Mutational analysis of a minibinder against a bacterial IS200-like transposase

The target was a bacterial protein containing an IS200-like transposase domain. The site comprised a helical face, a neighboring loop and strand, and loops near the N-terminus. All structures and outcomes were computed, with each effect judged from a predicted interface score and none measured in the laboratory.

Target sequence: MLKRYEHRPAHLLLNNASYFITGSIYLKRHLLNDQLKEQLTALLQQTFTEFSWTLEHWVVLNNHYHLMAFSHKGEDLPKIIGRVHYQSGQLIRKAYPSNLPAWWNYWDYCPRDEKDYLIHLNYLLNNPVKHGYTKNLADYPFSSFHQHIEKVGRENLRRQFSDNPKYQSLILTEDDF

Starting sequence of the 76-residue binder: MERSYKDVIDLDDYDLDDEGIYYILSTFVRFYGYDFDQEEMFRVRLALLEEAKKSGFVEEVFSDEALEELIDSVLN

A model of the two together, with the target as the first chain:
Amino acid sequence: MLKRYEHRPAHLLLNNASYFITGSIYLKRHLLNDQLKEQLTALLQQTFTEFSWTLEHWVVLNNHYHLMAFSHKGEDLPKIIGRVHYQSGQLIRKAYPSNLPAWWNYWDYCPRDEKDYLIHLNYLLNNPVKHGYTKNLADYPFSSFHQHIEKVGRENLRRQFSDNPKYQSLILTEDDF
Amino acid sequence: MERSYKDVIDLDDYDLDDEGIYYILSTFVRFYGYDFDQEEMFRVRLALLEEAKKSGFVEEVFSDEALEELIDSVLN
Repeated sequence: MLKRYEHRPAHLLLNNASYFITGSIYLKRHLLNDQLKEQLTALLQQTFTEFSWTLEHWVVLNNHYHLMAFSHKGEDLPKIIGRVHYQSGQLIRKAYPSNLPAWWNYWDYCPRDEKDYLIHLNYLLNNPVKHGYTKNLADYPFSSFHQHIEKVGRENLRRQFSDNPKYQSLILTEDDF
Repeated sequence: MERSYKDVIDLDDYDLDDEGIYYILSTFVRFYGYDFDQEEMFRVRLALLEEAKKSGFVEEVFSDEALEELIDSVLN
């Protein structure tokens, strides 16, 4: 099927704003073993810090990740993700040689308000349960869940989930992981 | 349009091999809102790699105009 390709205006990238970010492994291959998940998480934290962004939350699964980050200069986002994907891609392709790229793409979304932020945060934190990796989030190690529950406490986290239930029906652009 | 995808990428972050060229192309595609599927991206990536090798990886291959022309020639 032929597509029409139109030159579109540049995407506006907001400064000092929250970003919900999803990255996907090419063809959704399950290439992120435990060591690669640790290496990717460290690289994400390091690279966001280098650009003065705050990586607030993360979860890393076998074939994708979700992040919540607070921007300094929004136009840094392609530089940050590009560097992370290139450097982690070299690690992935060393472990699993292929003529395919390691990463497919990433998507970003700025939550509209605090309620929308919490809906997306709940989606992020619950992702290991959604994809069947665990029945109990405390058992999944590659997530900022552990730092978050320590910071806010069990009762406040329970309320966060119960007061913001729409994460259960949230639909993302590339949601068939 | 006054802006270029080069405003949001540092080409020095990438070796100009098959993977580096993919991420340069991915930035271009995302910046201008092209809606490629994975097969289309793979085809354009291969063509770009071949064009870059033929030219000796000169900067002109990565200009906005050169990439637009390459995409059109490969997919249309």

The binder's first helix and preceding loop lay along the target's helical face around Tyr86 and reached the strand at Trp104 to Asp108. Its second helix faced target Tyr26, Leu27 and the Asn99 to Trp103 loop. Each mutant was compared with the parent sequence, meaning the best design up to that point.

The loop mutations Tyr34Arg and Asp37Asn together were inferior by the score. Binder Tyr34 had rested against target Tyr5, which arginine only grazed, and Asn37 lacked even the aspartate's marginal contacts. Binder Tyr32 and Phe36 also lost their hold on the target's N-terminal loop. Weakened aromatic packing was a plausible cause, although the mutations were not separated.

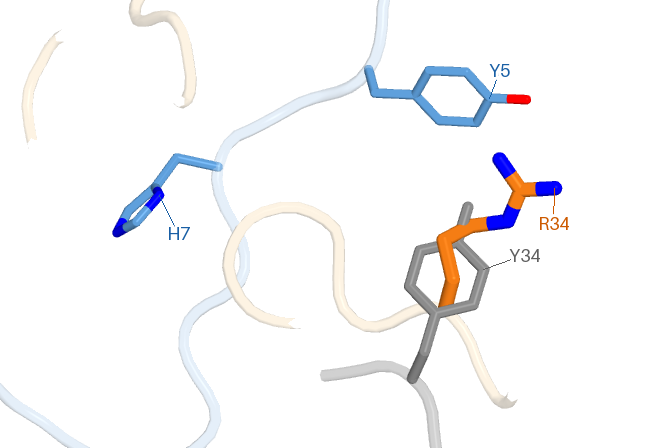
Tyr34Arg near target Tyr5 and His7, with the old side chain in gray, the new one in orange and target residues in blue. Here and below, any dashes link polar atoms that lie close in one sampled model; the text counts only contacts that most of the models share.

With Asp37Val in the loop and Glu68Arg in the third helix, the modelled interface deteriorated sharply. No reliable binding pose emerged. Asp37 had only brushed target Lys3 and Trp104, and Glu68 target His7, so the original contacts did not explain an effect this large.

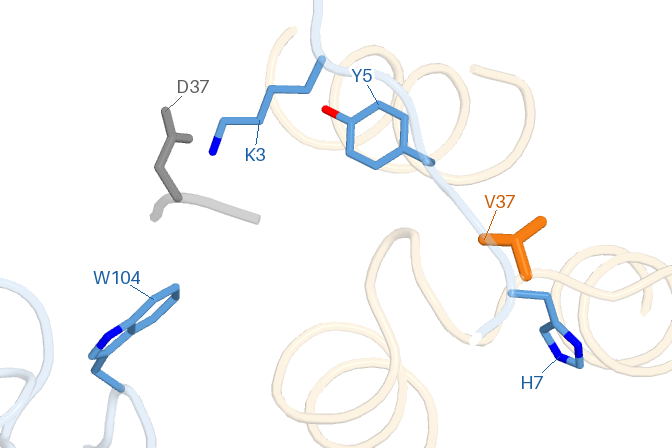
Asp37Val overlaid on the earlier pose, with target Lys3, Tyr5, His7 and Trp104.

Tyr23Val, in the first helix, was predicted to bind better and was carried forward. The tyrosine had packed against target His85, Tyr86 and Trp103 and hydrogen-bonded to the Trp103 backbone, whereas valine sat against Gly82 and Tyr86. Binder Tyr22 lost contacts, but Asp17, Asp18 and Glu19 gained them at target Gln90 and Arg93. The smaller side chain may have let the two helices settle together more favorably.

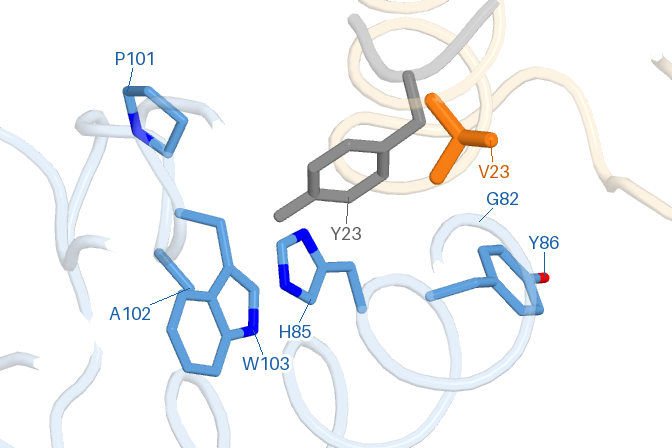
Tyr23Val with target Gly82, His85, Tyr86 and Pro101 to Trp103.

Combining Val23Phe with Gln38Met, in the second helix, gave a far inferior score. The complex could not be modelled with confidence. Phenylalanine restored bulk opposite target Gly82, while methionine lacked the amide with which Gln38 had hydrogen-bonded to the backbone of target Leu27. Either change could have been responsible.

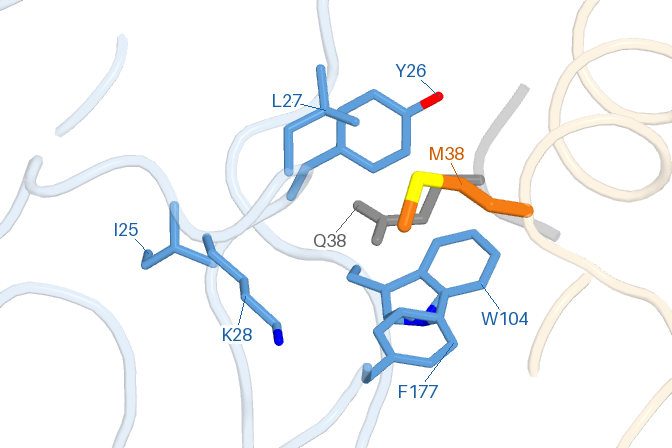
Gln38Met with target Ile25 to Lys28, Trp104 and Phe177.

The modelled interface improved with Ser26Met, which entered the parent sequence. This first-helix serine had no persistent target contact, but methionine reached Ile81 and Tyr106, suggesting that its long, nonpolar side chain filled unused space. Binder Tyr14 and Tyr22 gained hydrogen bonds to the target backbone, although Arg30 lost its salt bridge to target Asp108.

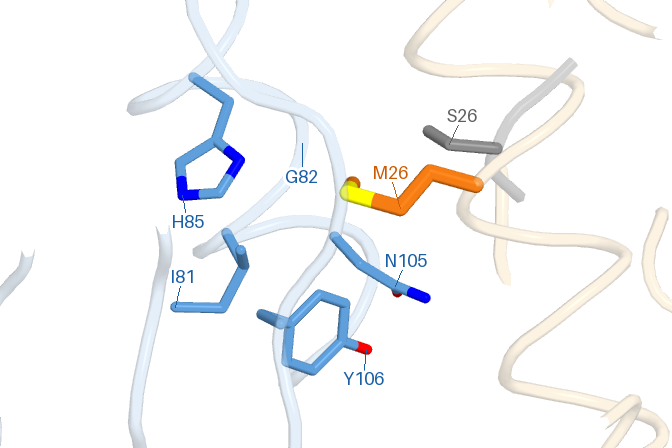
Ser26Met with target Ile81, Gly82, His85, Asn105 and Tyr106.

Phe42Arg, in the second helix, was predicted to bind worse. Phenylalanine had lain against target Tyr26 and Pro101, and arginine retained only Tyr26. A charged group probably suited this largely nonpolar patch poorly, and the return of the salt bridge between binder Arg30 and target Asp108 did not compensate.

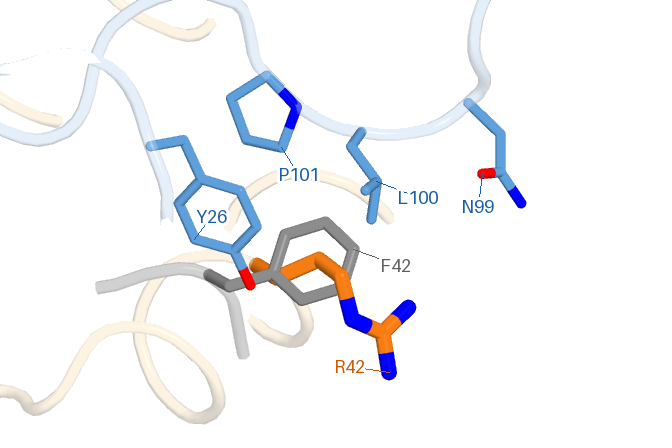
Phe42Arg with target Tyr26, Asn99, Leu100 and Pro101.

The mutant carrying Arg45Trp and Phe57Gly was superior by the score and became the parent sequence. In the second helix, Arg45 had contacted target Pro101 and the Trp103 backbone but placed its positive charge near target Arg93. Tryptophan removed that pairing and covered Asn99, Leu100 and Pro101, while binder Glu19 and Tyr22 gained hydrogen bonds to the same loop. Position 57 made no lasting target contact with either residue. The contacts therefore pointed toward Trp45, but its contribution was not isolated.

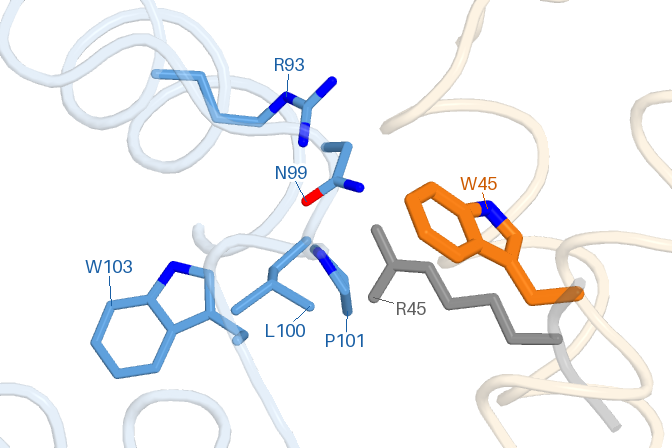
Arg45Trp with target Arg93, Asn99 to Pro101 and Trp103.

Asp15Gln, in the loop before the first helix, left the score essentially unchanged and was not kept. Both residues hydrogen-bonded to target Tyr86 through their own backbone, an interaction that need not depend on the side chain.

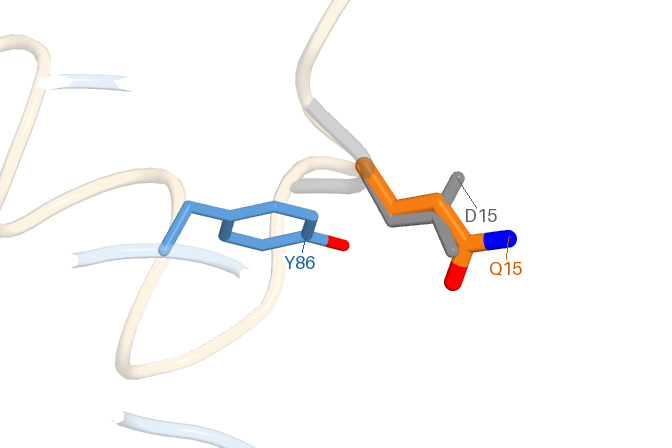
Asp15Gln beside target Tyr86.

Gly33Arg together with Phe42Gln was predicted to bind much worse. No dependable pose was obtained. The loop glycine had lain at the fringe of target Glu6 and Arg8, where arginine could have introduced crowding or repulsion. Glutamine put a polar group where Phe42 had met target Tyr26, Leu100 and Pro101. The two effects could not be distinguished.

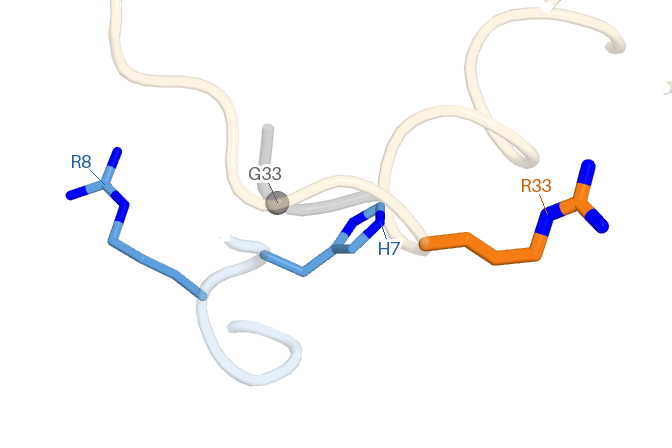
Gly33Arg superimposed on the earlier pose, with target His7 and Arg8.

Arg30Lys, in the first helix, scored about the same as the parent sequence, which was retained. In the parent, Arg30 again formed a salt bridge with target Asp108. Lysine lost this and a hydrogen bond to the Tyr106 side chain, but still packed against Tyr106 and bonded to its backbone and to Asn105. The salt bridge thus appeared dispensable.

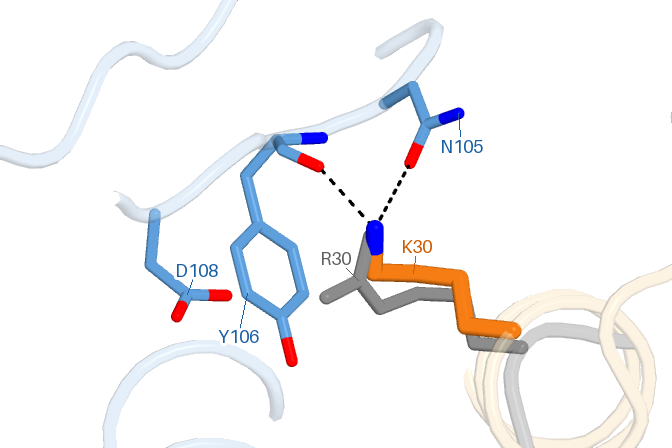
Arg30Lys with target Asn105, Tyr106 and Asp108.

The modelled interface neither improved nor deteriorated appreciably with Phe42Leu, and phenylalanine was kept. Leucine maintained contact with target Leu100 but not Tyr26 or Pro101. Set beside the arginine result, this suggested that nonpolar character mattered more at position 42 than an aromatic ring.

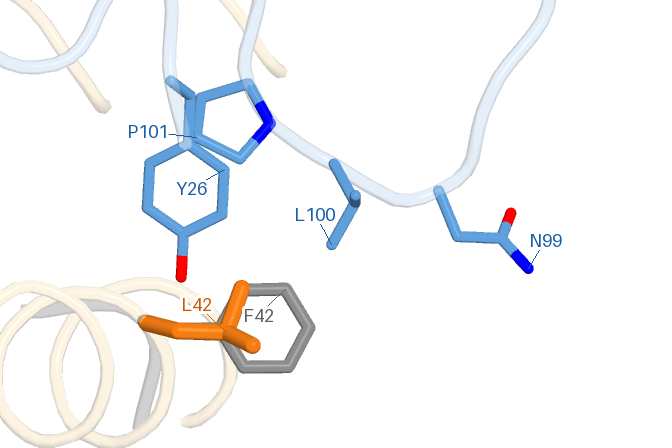
Phe42Leu with target Tyr26, Asn99, Leu100 and Pro101.

Pairing Asp18Leu with Arg30Lys made little difference to the score, and neither was adopted. Lys30 behaved as before. Early in the first helix, Leu18 still leaned on target Arg93 but could not form the aspartate's salt bridge. Binder Glu19 kept its own salt bridge to Arg93, which may have cushioned the loss.

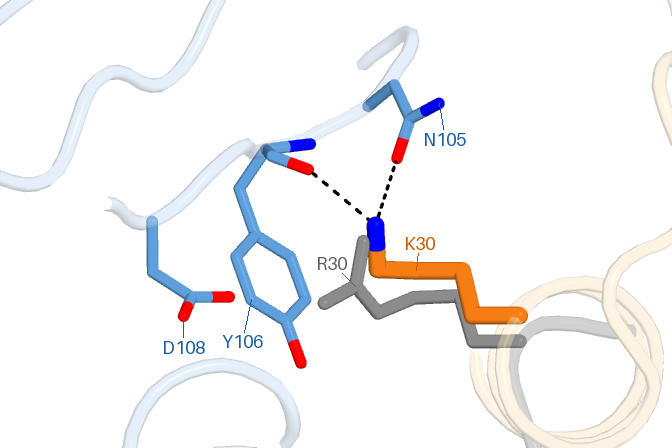
Arg30Lys from the double mutant, with target Asn105, Tyr106 and Asp108.

Glu39Ala, in the second helix, was predicted to bind about as well as the parent sequence and was not carried forward. Both residues merely skimmed target Tyr26, consistent with a peripheral position whose charge contributed little.

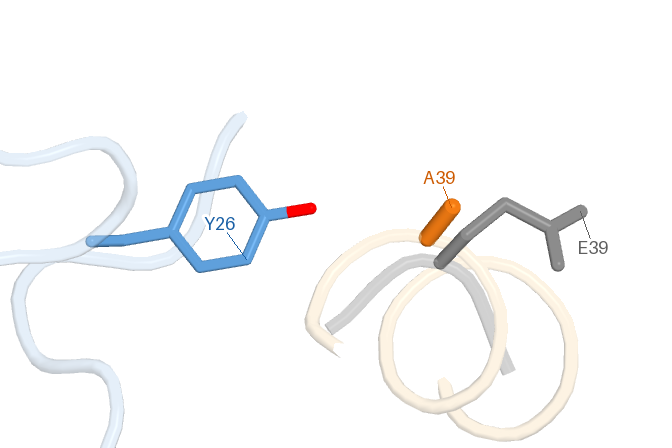
Glu39Ala beside target Tyr26.

When Arg30Lys was combined with Trp45Ile, the modelled interface deteriorated severely. The binder no longer had a well-defined pose. Because Arg30Lys alone had been neutral, Trp45Ile was the likelier cause, though a joint effect remained possible. The smaller, branched isoleucine presumably could not replace the broad indole surface over target Asn99, Leu100 and Pro101.

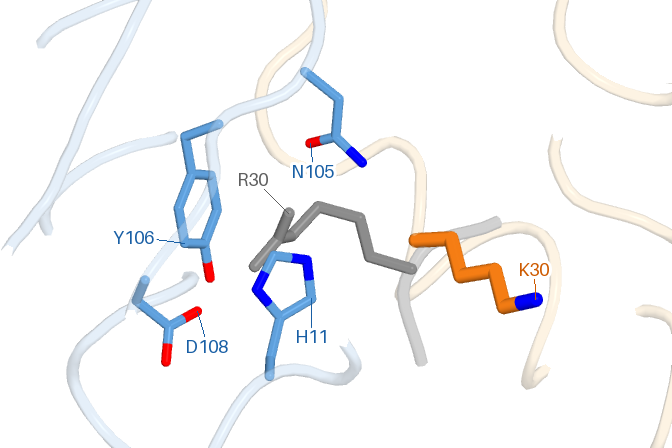
Arg30Lys with target His11, Asn105, Tyr106 and Asp108.

Arg30Asn with Glu40Val scored on a par with the parent sequence and did not replace it. Of the arginine's interactions, Asn30 preserved only hydrogen bonding to target Asn105. In the second helix, Val40 lost the glutamate's salt bridge to target Lys3 and hydrogen bond to Tyr5. These polar contacts apparently added little, although new packing between binder Met26 and target Tyr106 may have offset their loss.

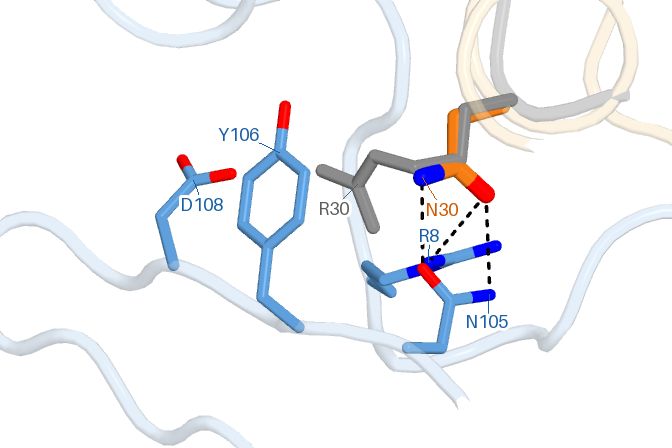
Arg30Asn with target Arg8, Asn105, Tyr106 and Asp108.

The best design carried Tyr23Val, Ser26Met, Arg45Trp and Phe57Gly. It was far superior to the starting design by the score, and its interface was predicted with confidence.

Final sequence: MERSYKDVIDLDDYDLDDEGIYVILMTFVRFYGYDFDQEEMFRVWLALLEEAKKSGGVEEVFSDEALEELIDSVLN

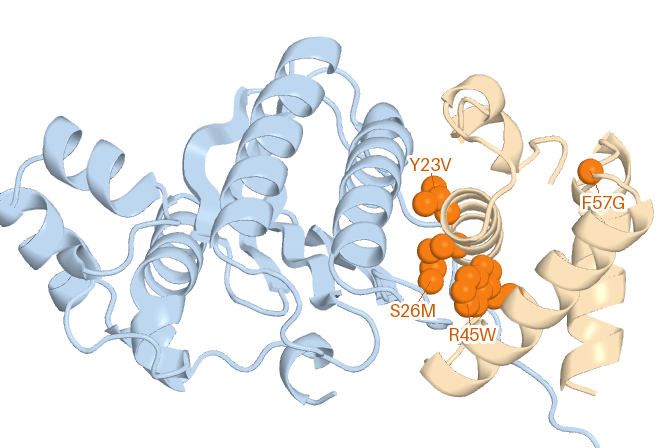
The final complex, with the target in pale blue, the binder in pale orange and mutated side chains as orange spheres.

Overall, the predictions favored nonpolar side chains sized to their sites. Binder position 23 suited a compact valine against target Gly82 and Tyr86, and position 26 a longer methionine, which finally rested on target Trp104 and Asn105. Position 42 accepted phenylalanine or leucine beside target Leu100, and position 45 fared best with tryptophan over the Asn99 to Pro101 loop. Binder Glu19, Tyr22 and Gln38 supplied packing and hydrogen bonds to the target backbone, but none was mutated alone. Charges at binder positions 15, 18, 30, 39 and 40 appeared replaceable.

The predictions argued against arginine at position 42 and, less directly, isoleucine at 45. They also advised caution, on evidence from double mutants only, over restoring bulk at 23, removing the Gln38 amide, placing glutamine at 42 or arginine at 68, and altering Gly33, Tyr34 or Asp37 in the binder loop facing the target's N-terminus.